# Editing a nanobody against Mesorhizobium RidA

The target is the enamine deaminase RidA from Mesorhizobium. Its binding site is a largely helical surface bordered by loops, where small hydrophobic side chains lie among amides and charged groups.

Target sequence: MSRGACSTRQSSSQSFRPWCWSSSYGALSSKACSTARSRDSIMDETIGNEALHPLKSRPRGATQHVTAGPYSPVLQVDARHLVVNSGQVAVDMDGNVVGDTIEEQAAATLQNCERQLATADCGLRDVFKVNVYLADLRHWARFNAVYEKVMVEPLPVCTAVQSALLPGFLVEIEMWAVAAKGS

Starting nanobody (VHH, 125 residues): QVQLQESGGGLVQPGGSLRLSCAASGLTFRTNAMGWFRQAPGKEREFVAMILTSIRLTDYADSVKGRFTISRDNGKNTVYLQMDSLKPEDTAVYYCAATSKFSLKLRRVSDYDSWGQGTQVTVSS

Modelled complex:
């Protein structure tokens, strides 16, 4: 059974006031539309910035299941221009393996993904699909603890499996991102 | 050869706030982490906080957790230390530091390759 599911937190946030605070009607949406996809919107940045992206979104009614990871179950994507990185591993710029633990290697690998995406003016917030290859699936929870601190809402859909990796590596990650045309 | 320039120090009353800045220049592409250390008179330099330069993973000394926040400027090589709920014990010269090492915990002075000149923070009535 594959699992791209992510936490159900999104639905519980219909709580309150958050949405209603922002005047369930408008404030949040106008704030989200204002400019940038960068961090700063005008109003409540925490919720608006993390929940909105111009080219990817969770459909309403996306199913929430018992989930093991910080991933979206489904994303709708307006795929104007795709930016995809080759699988990244925990290496420094000289090609040396970085980190002895899954936590260190996950962080180094995610940093390498971000650096590669940045060459095409994309960031981790533009990523809609992540493929994760773990040398040992028993590292899943420890990997997710790093991943959830790094990735940004709306979270990508994700597949994680165990796979043989080149010696020295505990994790390999491929990311697919979406960019506006021409940029 | 990374050069670091701190700013934002000063005198503040207990309970107050300050925001320190550290701008990095030079060969910054090899920098993997930046952080803050502090040194009170007669004491050794001690770790305060660090942040990885490309992703937002942070680490804090126990004495400042919940009161201090390290952050960085997107697209620029600048890190900030927001210091809230300041206490007299926080009085020190604060130093910005950078390193090419990668780790989730870079707490020792020897982990860091480059240092700023320091900025004084004084918390006093």
């Amino acid at each position: 059974m594959s699992r791209g599911a992510c936490s159900t937190r999104q639905s519980s946030s219909q709580s309150f006031r958050p949405w209603c605070w922002s005047s369930s009607y408008g404030a949040l949406s106008s704030k989200a539309c204002s400019t940038a996809r960068s961090r700063d919107s005008i109003m409540d940045e925490t919720i608006g910035n993390e929940a909105l992206h111009p080219l990817k979104s969770r459909p309403r009614g996306a199913t929430q299941h018992v989930t093991a990871g910080p991933y979206s179950p489904v994303l709708q994507v307006d795929a104007r221009h795709l930016v995809v990185n080759s699988g990244q591993v925990a290496v420094d710029m000289d090609g040396n393996v970085v980190g002895d633990t899954i936590e260190e290697q996950a962080a180094a690998t995610l940093q390498n993904c971000e650096r590669q995406l940045a060459t095409a003016d994309c960031g981790l917030r533009d990523v809609f699909k992540v493929n994760v290859y773990l040398a040992d699936l028993r590292h899943w929870a420890r990997f997710n603890a790093v991943y959830e601190k790094v990735m940004v809402e709306p979270l990508p859909v994700c597949t994680a499996v165990q796979s043989a990796l080149l010696p020295g590596f505990l994790v390999e990650i491929e990311m697919w991102a979406v960019a506006a045309k021409g940029s | 050869q990374v050069q670091l320039q701190e700013s934002g120090g000063g005198l503040v009353q207990p309970g107050g706030s300050l925001r320190l800045s550290c701008a990095a220049s030079g060969l910054t592409f090899r920098t993997n982490a930046m952080g803050w250390f502090r040194q009170a008179p007669g004491k050794e330099r001690e770790f305060v906080a660090m942040i990885l330069t490309s992703i937002r993973l942070t680490d804090y000394a126990d004495s400042v957790k919940g009161r201090f926040t390290i952050s960085r400027d997107n697209g620029k090589n600048t890190v900030y230390l927001q210091m809230d709920s300041l206490k007299p014990e926080d009085t020190a010269v604060y130093y910005c530091a950078a390193t090419s090492k990668f780790s989730l915990k870079l707490r020792r002075v020897s982990d860091y390759d480059s240092w700023g000149q320091g900025t004084q923070v004084t918390v006093s009535s």

All structures and binding outcomes here are computed predictions, not measurements. Numbering is sequential along each chain and follows no antibody scheme.

At the start, all three of the binder's recognition loops meet the site. CDR1 reaches target M93, D94, Q111 and R115. CDR2 lies against A107, L110, Q111, R115, K149 and V150, and CDR3 covers V98, E103, E104, A107 and A108.

## S to T at position 54, L to P at position 57

Predicted binding by this CDR2 mutant trails that of the running best, the starting design. Binder S54 rests on target Q111 and hydrogen-bonds to R115, while binder L57 lies against target K149 and V150. The mutant cannot be placed reliably. Threonine adds a branch and proline restricts the backbone, so either could be responsible.

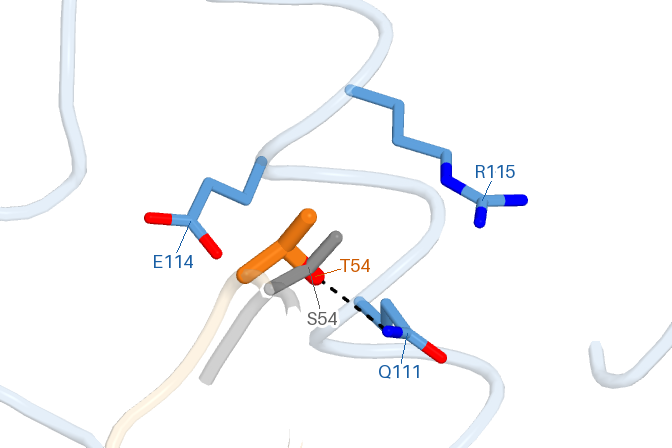
S to T at position 54 near target Q111, E114 and R115, with the old side chain gray, the new one orange and target residues blue. Here and below, any dashes link polar atoms that lie close in one sampled model; a bond that most other predictions lack is treated as absent in the text.

## L to I at position 104

With this CDR3 edit, predicted binding suffers. Binder L104 packs against target E103 and E104, presumably along their methylene groups, and the mutant has no dependable pose. Isoleucine is as large as leucine but branches nearer the backbone, which suggests that shape matters here.

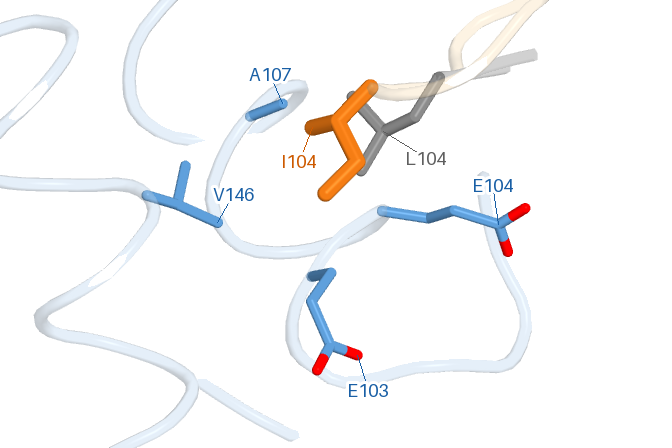
L to I at position 104, with target E103, E104, A107 and V146.

## R to K at position 30, F to M at position 102

This mutant is modelled as a compromised binder. Binder R30 in CDR1 forms a salt bridge with target D94, and binder F102 in CDR3 covers target V98, E104, A107 and A108. Lysine keeps the charge without the guanidinium, and methionine stays hydrophobic without the ring. The new contacts are uncertain, and the two effects cannot be separated.

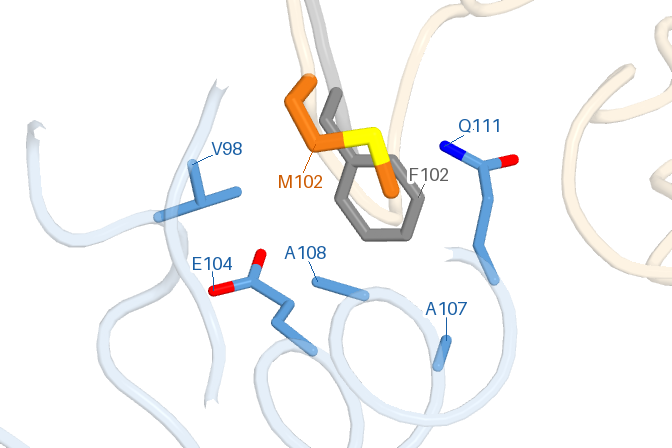
F to M at position 102, overlaid on the earlier design's pose, with target V98, E104, A107, A108 and Q111.

## R to N at position 30

Given this edit, diminished binding is expected. No clear pose emerges, but asparagine is short and neutral, so loss of the salt bridge to target D94 is a likely cause.

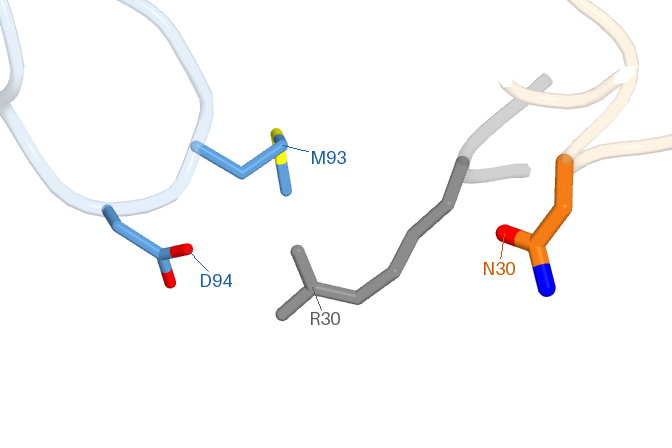
R to N at position 30, with target M93 and D94.

## T to I at position 31

Modelled binding by this CDR1 mutant falls behind that of the running best. Binder T31 only grazes target R115, and the isoleucine's placement is unresolved. The contacts do not explain the loss.

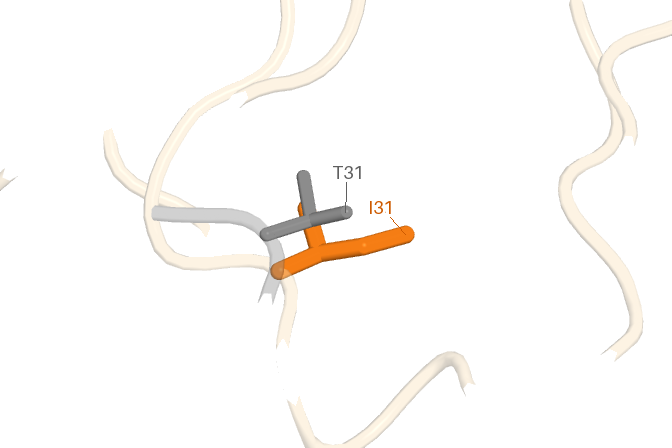
T to I at position 31, with no target residue near enough to draw.

## L to M at position 104

Computed binding suffers with methionine here, and the complex is poorly defined. A flexible, unbranched chain may fit target E103 and E104 less well than leucine's forked tip.

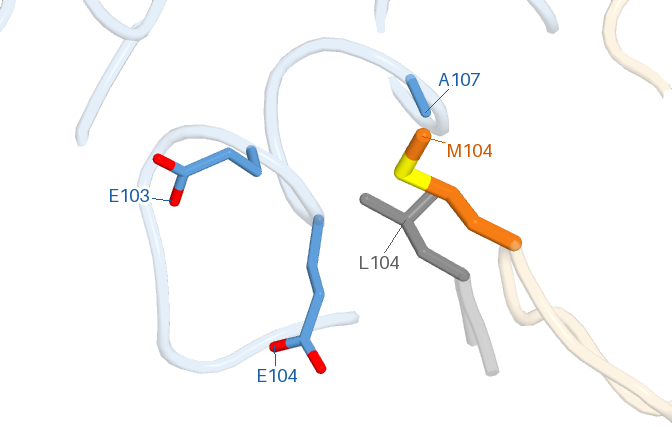
L to M at position 104, with target E103, E104 and A107.

## R to Y at position 30

The mutant behaves in prediction as a weaker binder, without a trustworthy pose. Tyrosine offers bulk and a hydroxyl but cannot form arginine's salt bridge with target D94, which again points to the value of that pairing.

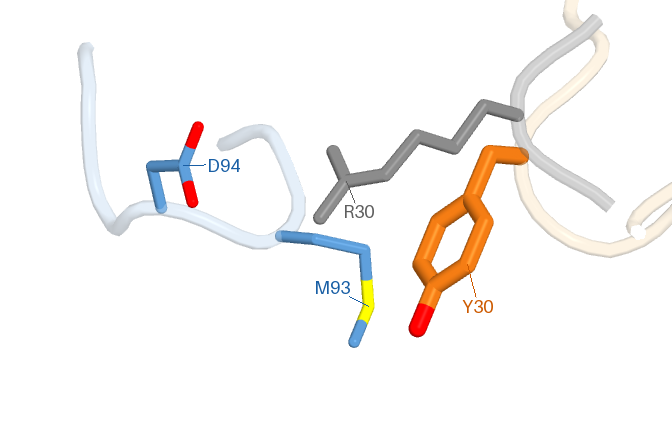
R to Y at position 30, with target M93 and D94.

## N to R at position 32, K to I at position 101

Given these edits, improved binding is expected, and both are carried forward in the running best. Binder N32 in CDR1 hydrogen-bonds to target Q111 and R115. The longer R32 bonds to Q111 through both backbone and side chain, and also reaches target N112 and the backbone of V91. Arginine's several donors suit these amide and carbonyl acceptors, although its charge sits close to that of target R115.

CDR2 adjusts too. Binder T53 gains backbone and side-chain hydrogen bonds to target Q111, while binder S54 trades its contacts with target Q111 and R115 for a hydrogen bond to E114.

Position 101 in CDR3 makes no lasting target contact as either lysine or isoleucine. The contacts thus suggest a role for R32, but no mutant isolates either edit.

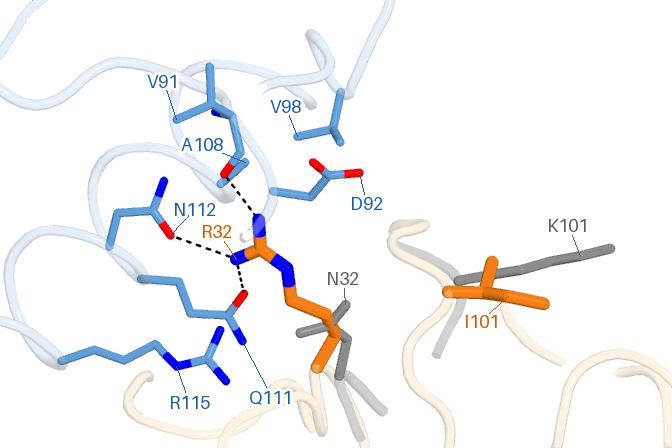
N to R at position 32 and K to I at position 101, with target residues including V91, Q111, N112 and R115.

## I to V at position 55

Predicted binding by this CDR2 mutant trails that of the new running best. There, binder I55 nestles against target A107, Q111 and V150. The mutant's pose is uncertain, but valine, one carbon smaller, probably fills this patch less completely.

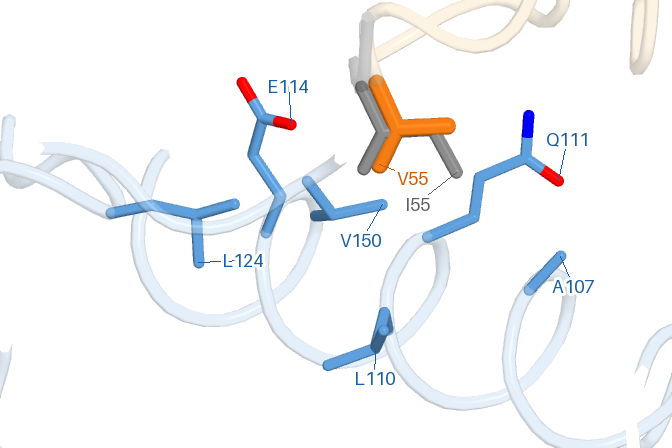
I to V at position 55, with target residues including A107, Q111 and V150.

## L to V at position 104

With valine here, predicted binding suffers greatly, and no reliable arrangement is found. Shorter than leucine and branched like isoleucine, valine may be unable to reproduce the packing against target E103 and E104.

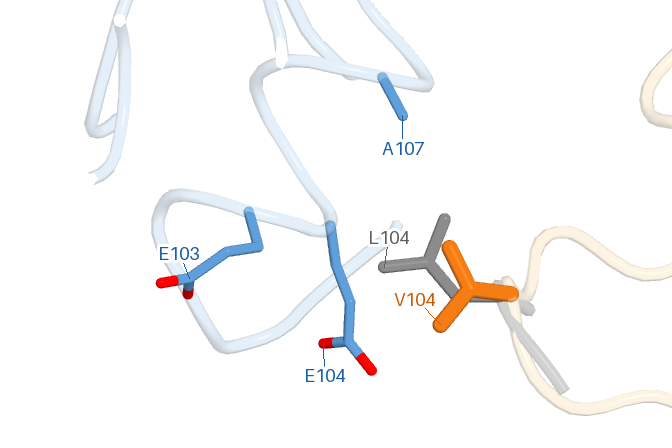
L to V at position 104, overlaid on the earlier design's pose, with target E103, E104 and A107.

## I to Y at position 55

This mutant is modelled as a severely compromised binder, with unresolved contacts. The ring may be too large for isoleucine's place among target A107, Q111 and V150. Losses with both a smaller and a larger residue suggest a close fit.

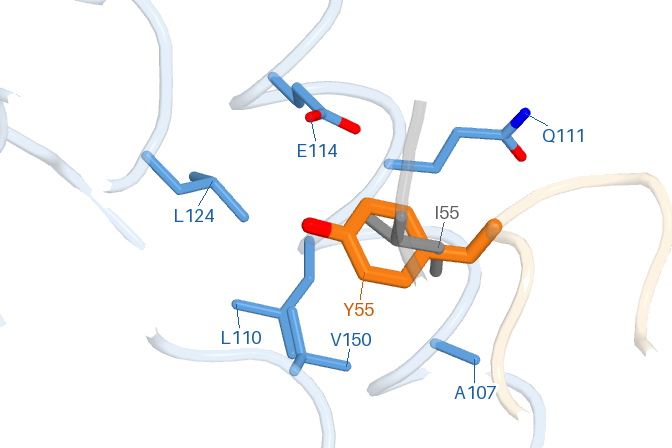
I to Y at position 55, with target residues including A107, Q111 and V150.

## F to E at position 29

Given this CDR1 edit, binding is expected to improve, and E29 joins the running best. Binder F29 touches target M93 in the starting design, but by this stage it makes only a backbone hydrogen bond to target R115. E29 keeps that bond and packs against M93, as binder R30 now does too.

A negative charge may help offset the positive cluster of binder R30, binder R32 and target R115, although E29 shows no salt bridge to the target.

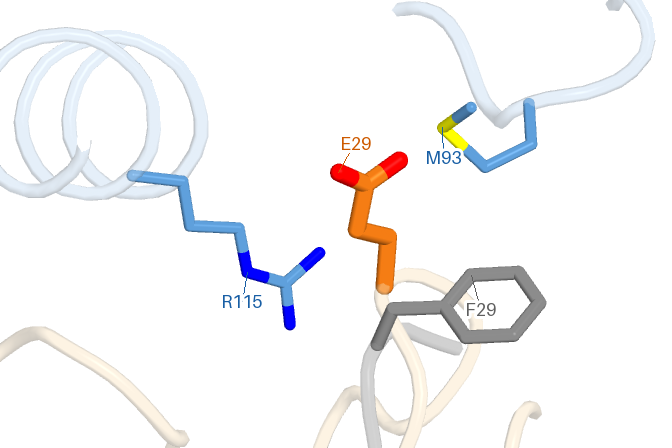
F to E at position 29, with target M93 and R115.

## T to L at position 53

Computed binding by this CDR2 mutant falls far below that of the running best. Binder T53 hydrogen-bonds to target Q111 and R115, with a further backbone bond to Q111. The mutant cannot be positioned with confidence. Leucine lacks the hydroxyl and adds bulk, so it plausibly disrupts this polar network.

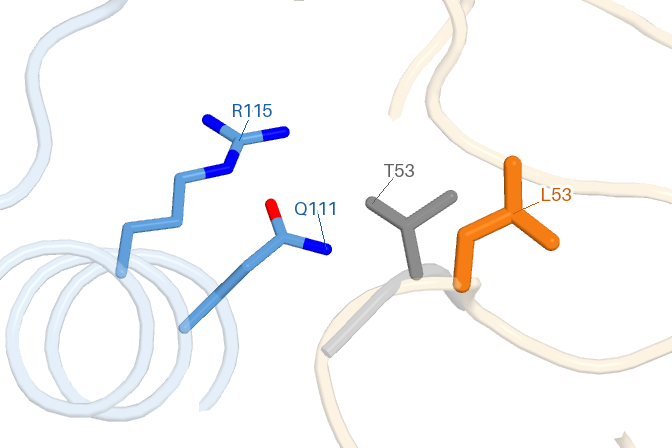
T to L at position 53, with target Q111 and R115.

## L to V at position 104, with binder E29 present

Predicted binding again suffers greatly, and the pose is undefined. The edit in CDR1 apparently does nothing to relax the preference for leucine against target E103 and E104.

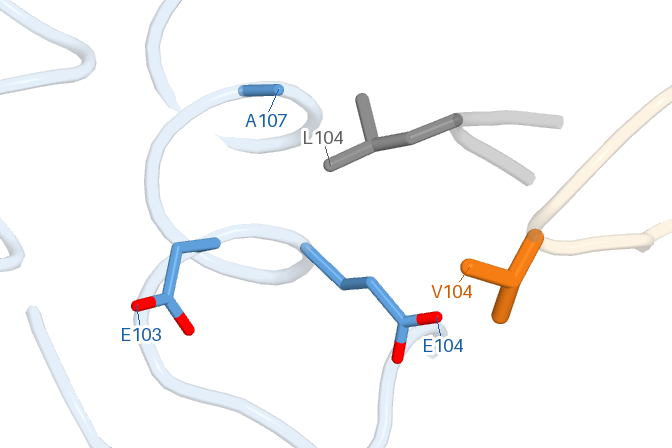
L to V at position 104, superimposed on the earlier design's pose, with target E103, E104 and A107.

## S to G at position 54

This mutant is modelled as an improved binder and becomes the running best. Binder S54 by now rests against target E114, whereas G54 only brushes target E114 and L124. Lighter contact does not itself explain the gain. Glycine may let CDR2 bend more comfortably or relieve crowding, a reading compatible with the earlier loss by the mutant containing threonine.

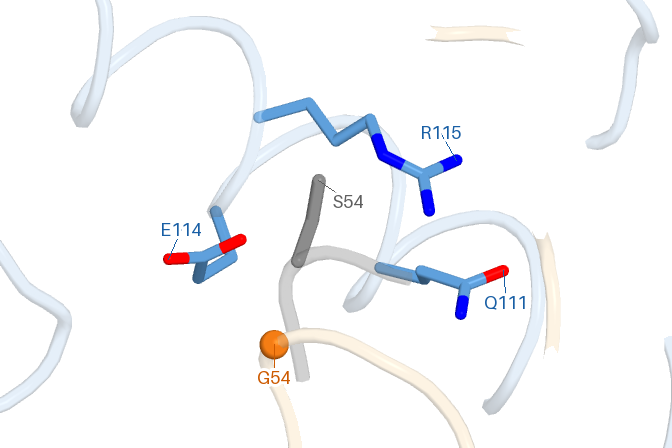
S to G at position 54, with target Q111, E114 and R115.

## L to E at position 104

Given this edit, sharply diminished binding is expected, and no credible pose results. Glutamate lacks leucine's shape, like the other replacements here, and its charge is probably repelled by target E103 and E104.

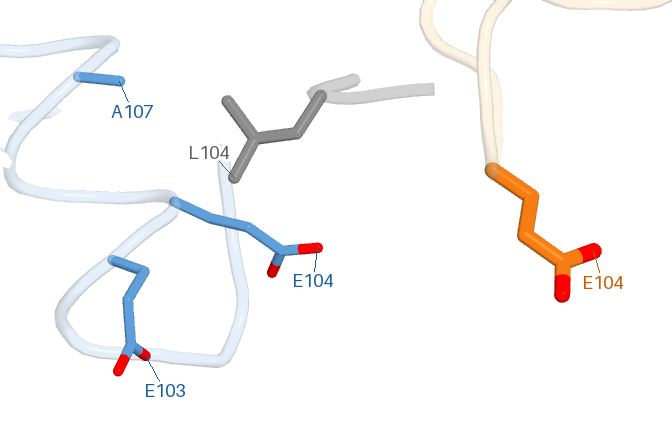
L to E at position 104, overlaid on the earlier design's pose, with target E103, E104 and A107.

## The resulting design

The best design overall carries F to E at position 29, N to R at position 32, S to G at position 54 and K to I at position 101. Its predicted binding is far better than that of the starting design, and its interface is modelled with moderate confidence.

Final sequence: QVQLQESGGGLVQPGGSLRLSCAASGLTERTRAMGWFRQAPGKEREFVAMILTGIRLTDYADSVKGRFTISRDNGKNTVYLQMDSLKPEDTAVYYCAATSIFSLKLRRVSDYDSWGQGTQVTVSS

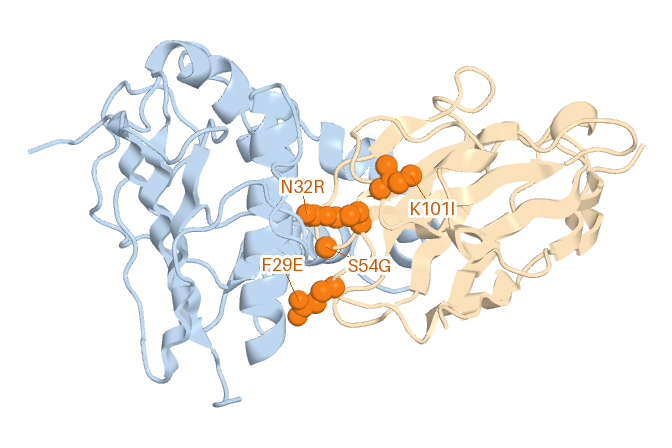
The whole final complex, with the target pale blue, the binder pale orange and side chains that differ from the start as orange spheres.

## What this target wants from a binder

The predictions favor a polar network around target Q111, N112 and R115. Binder T53 supplies a small hydroxyl side chain, and binder R32, tested only together with I101, supplies long-reaching donors. Nearby, they favor binder R30 opposite target D94, and glutamate over phenylalanine at binder position 29. Binder R56 also bonds to the backbone of target K149 and M151, though its contribution is untested.

Beside this network, the predictions favor closely fitted hydrophobic residues: binder I55 against target Q111 and V150, and binder L104 against target E103 and E104. Binder L57 and F102 extend the packing around target A107, though neither is tested alone. Glycine is preferred to serine at binder position 54.

The edits to avoid are those that remove the salt bridge at binder position 30, put a larger hydrophobic residue in place of threonine at 31 or 53, or resize I55. The most consistent warning concerns binder L104, where isoleucine, methionine, valine and glutamate all lower predicted binding.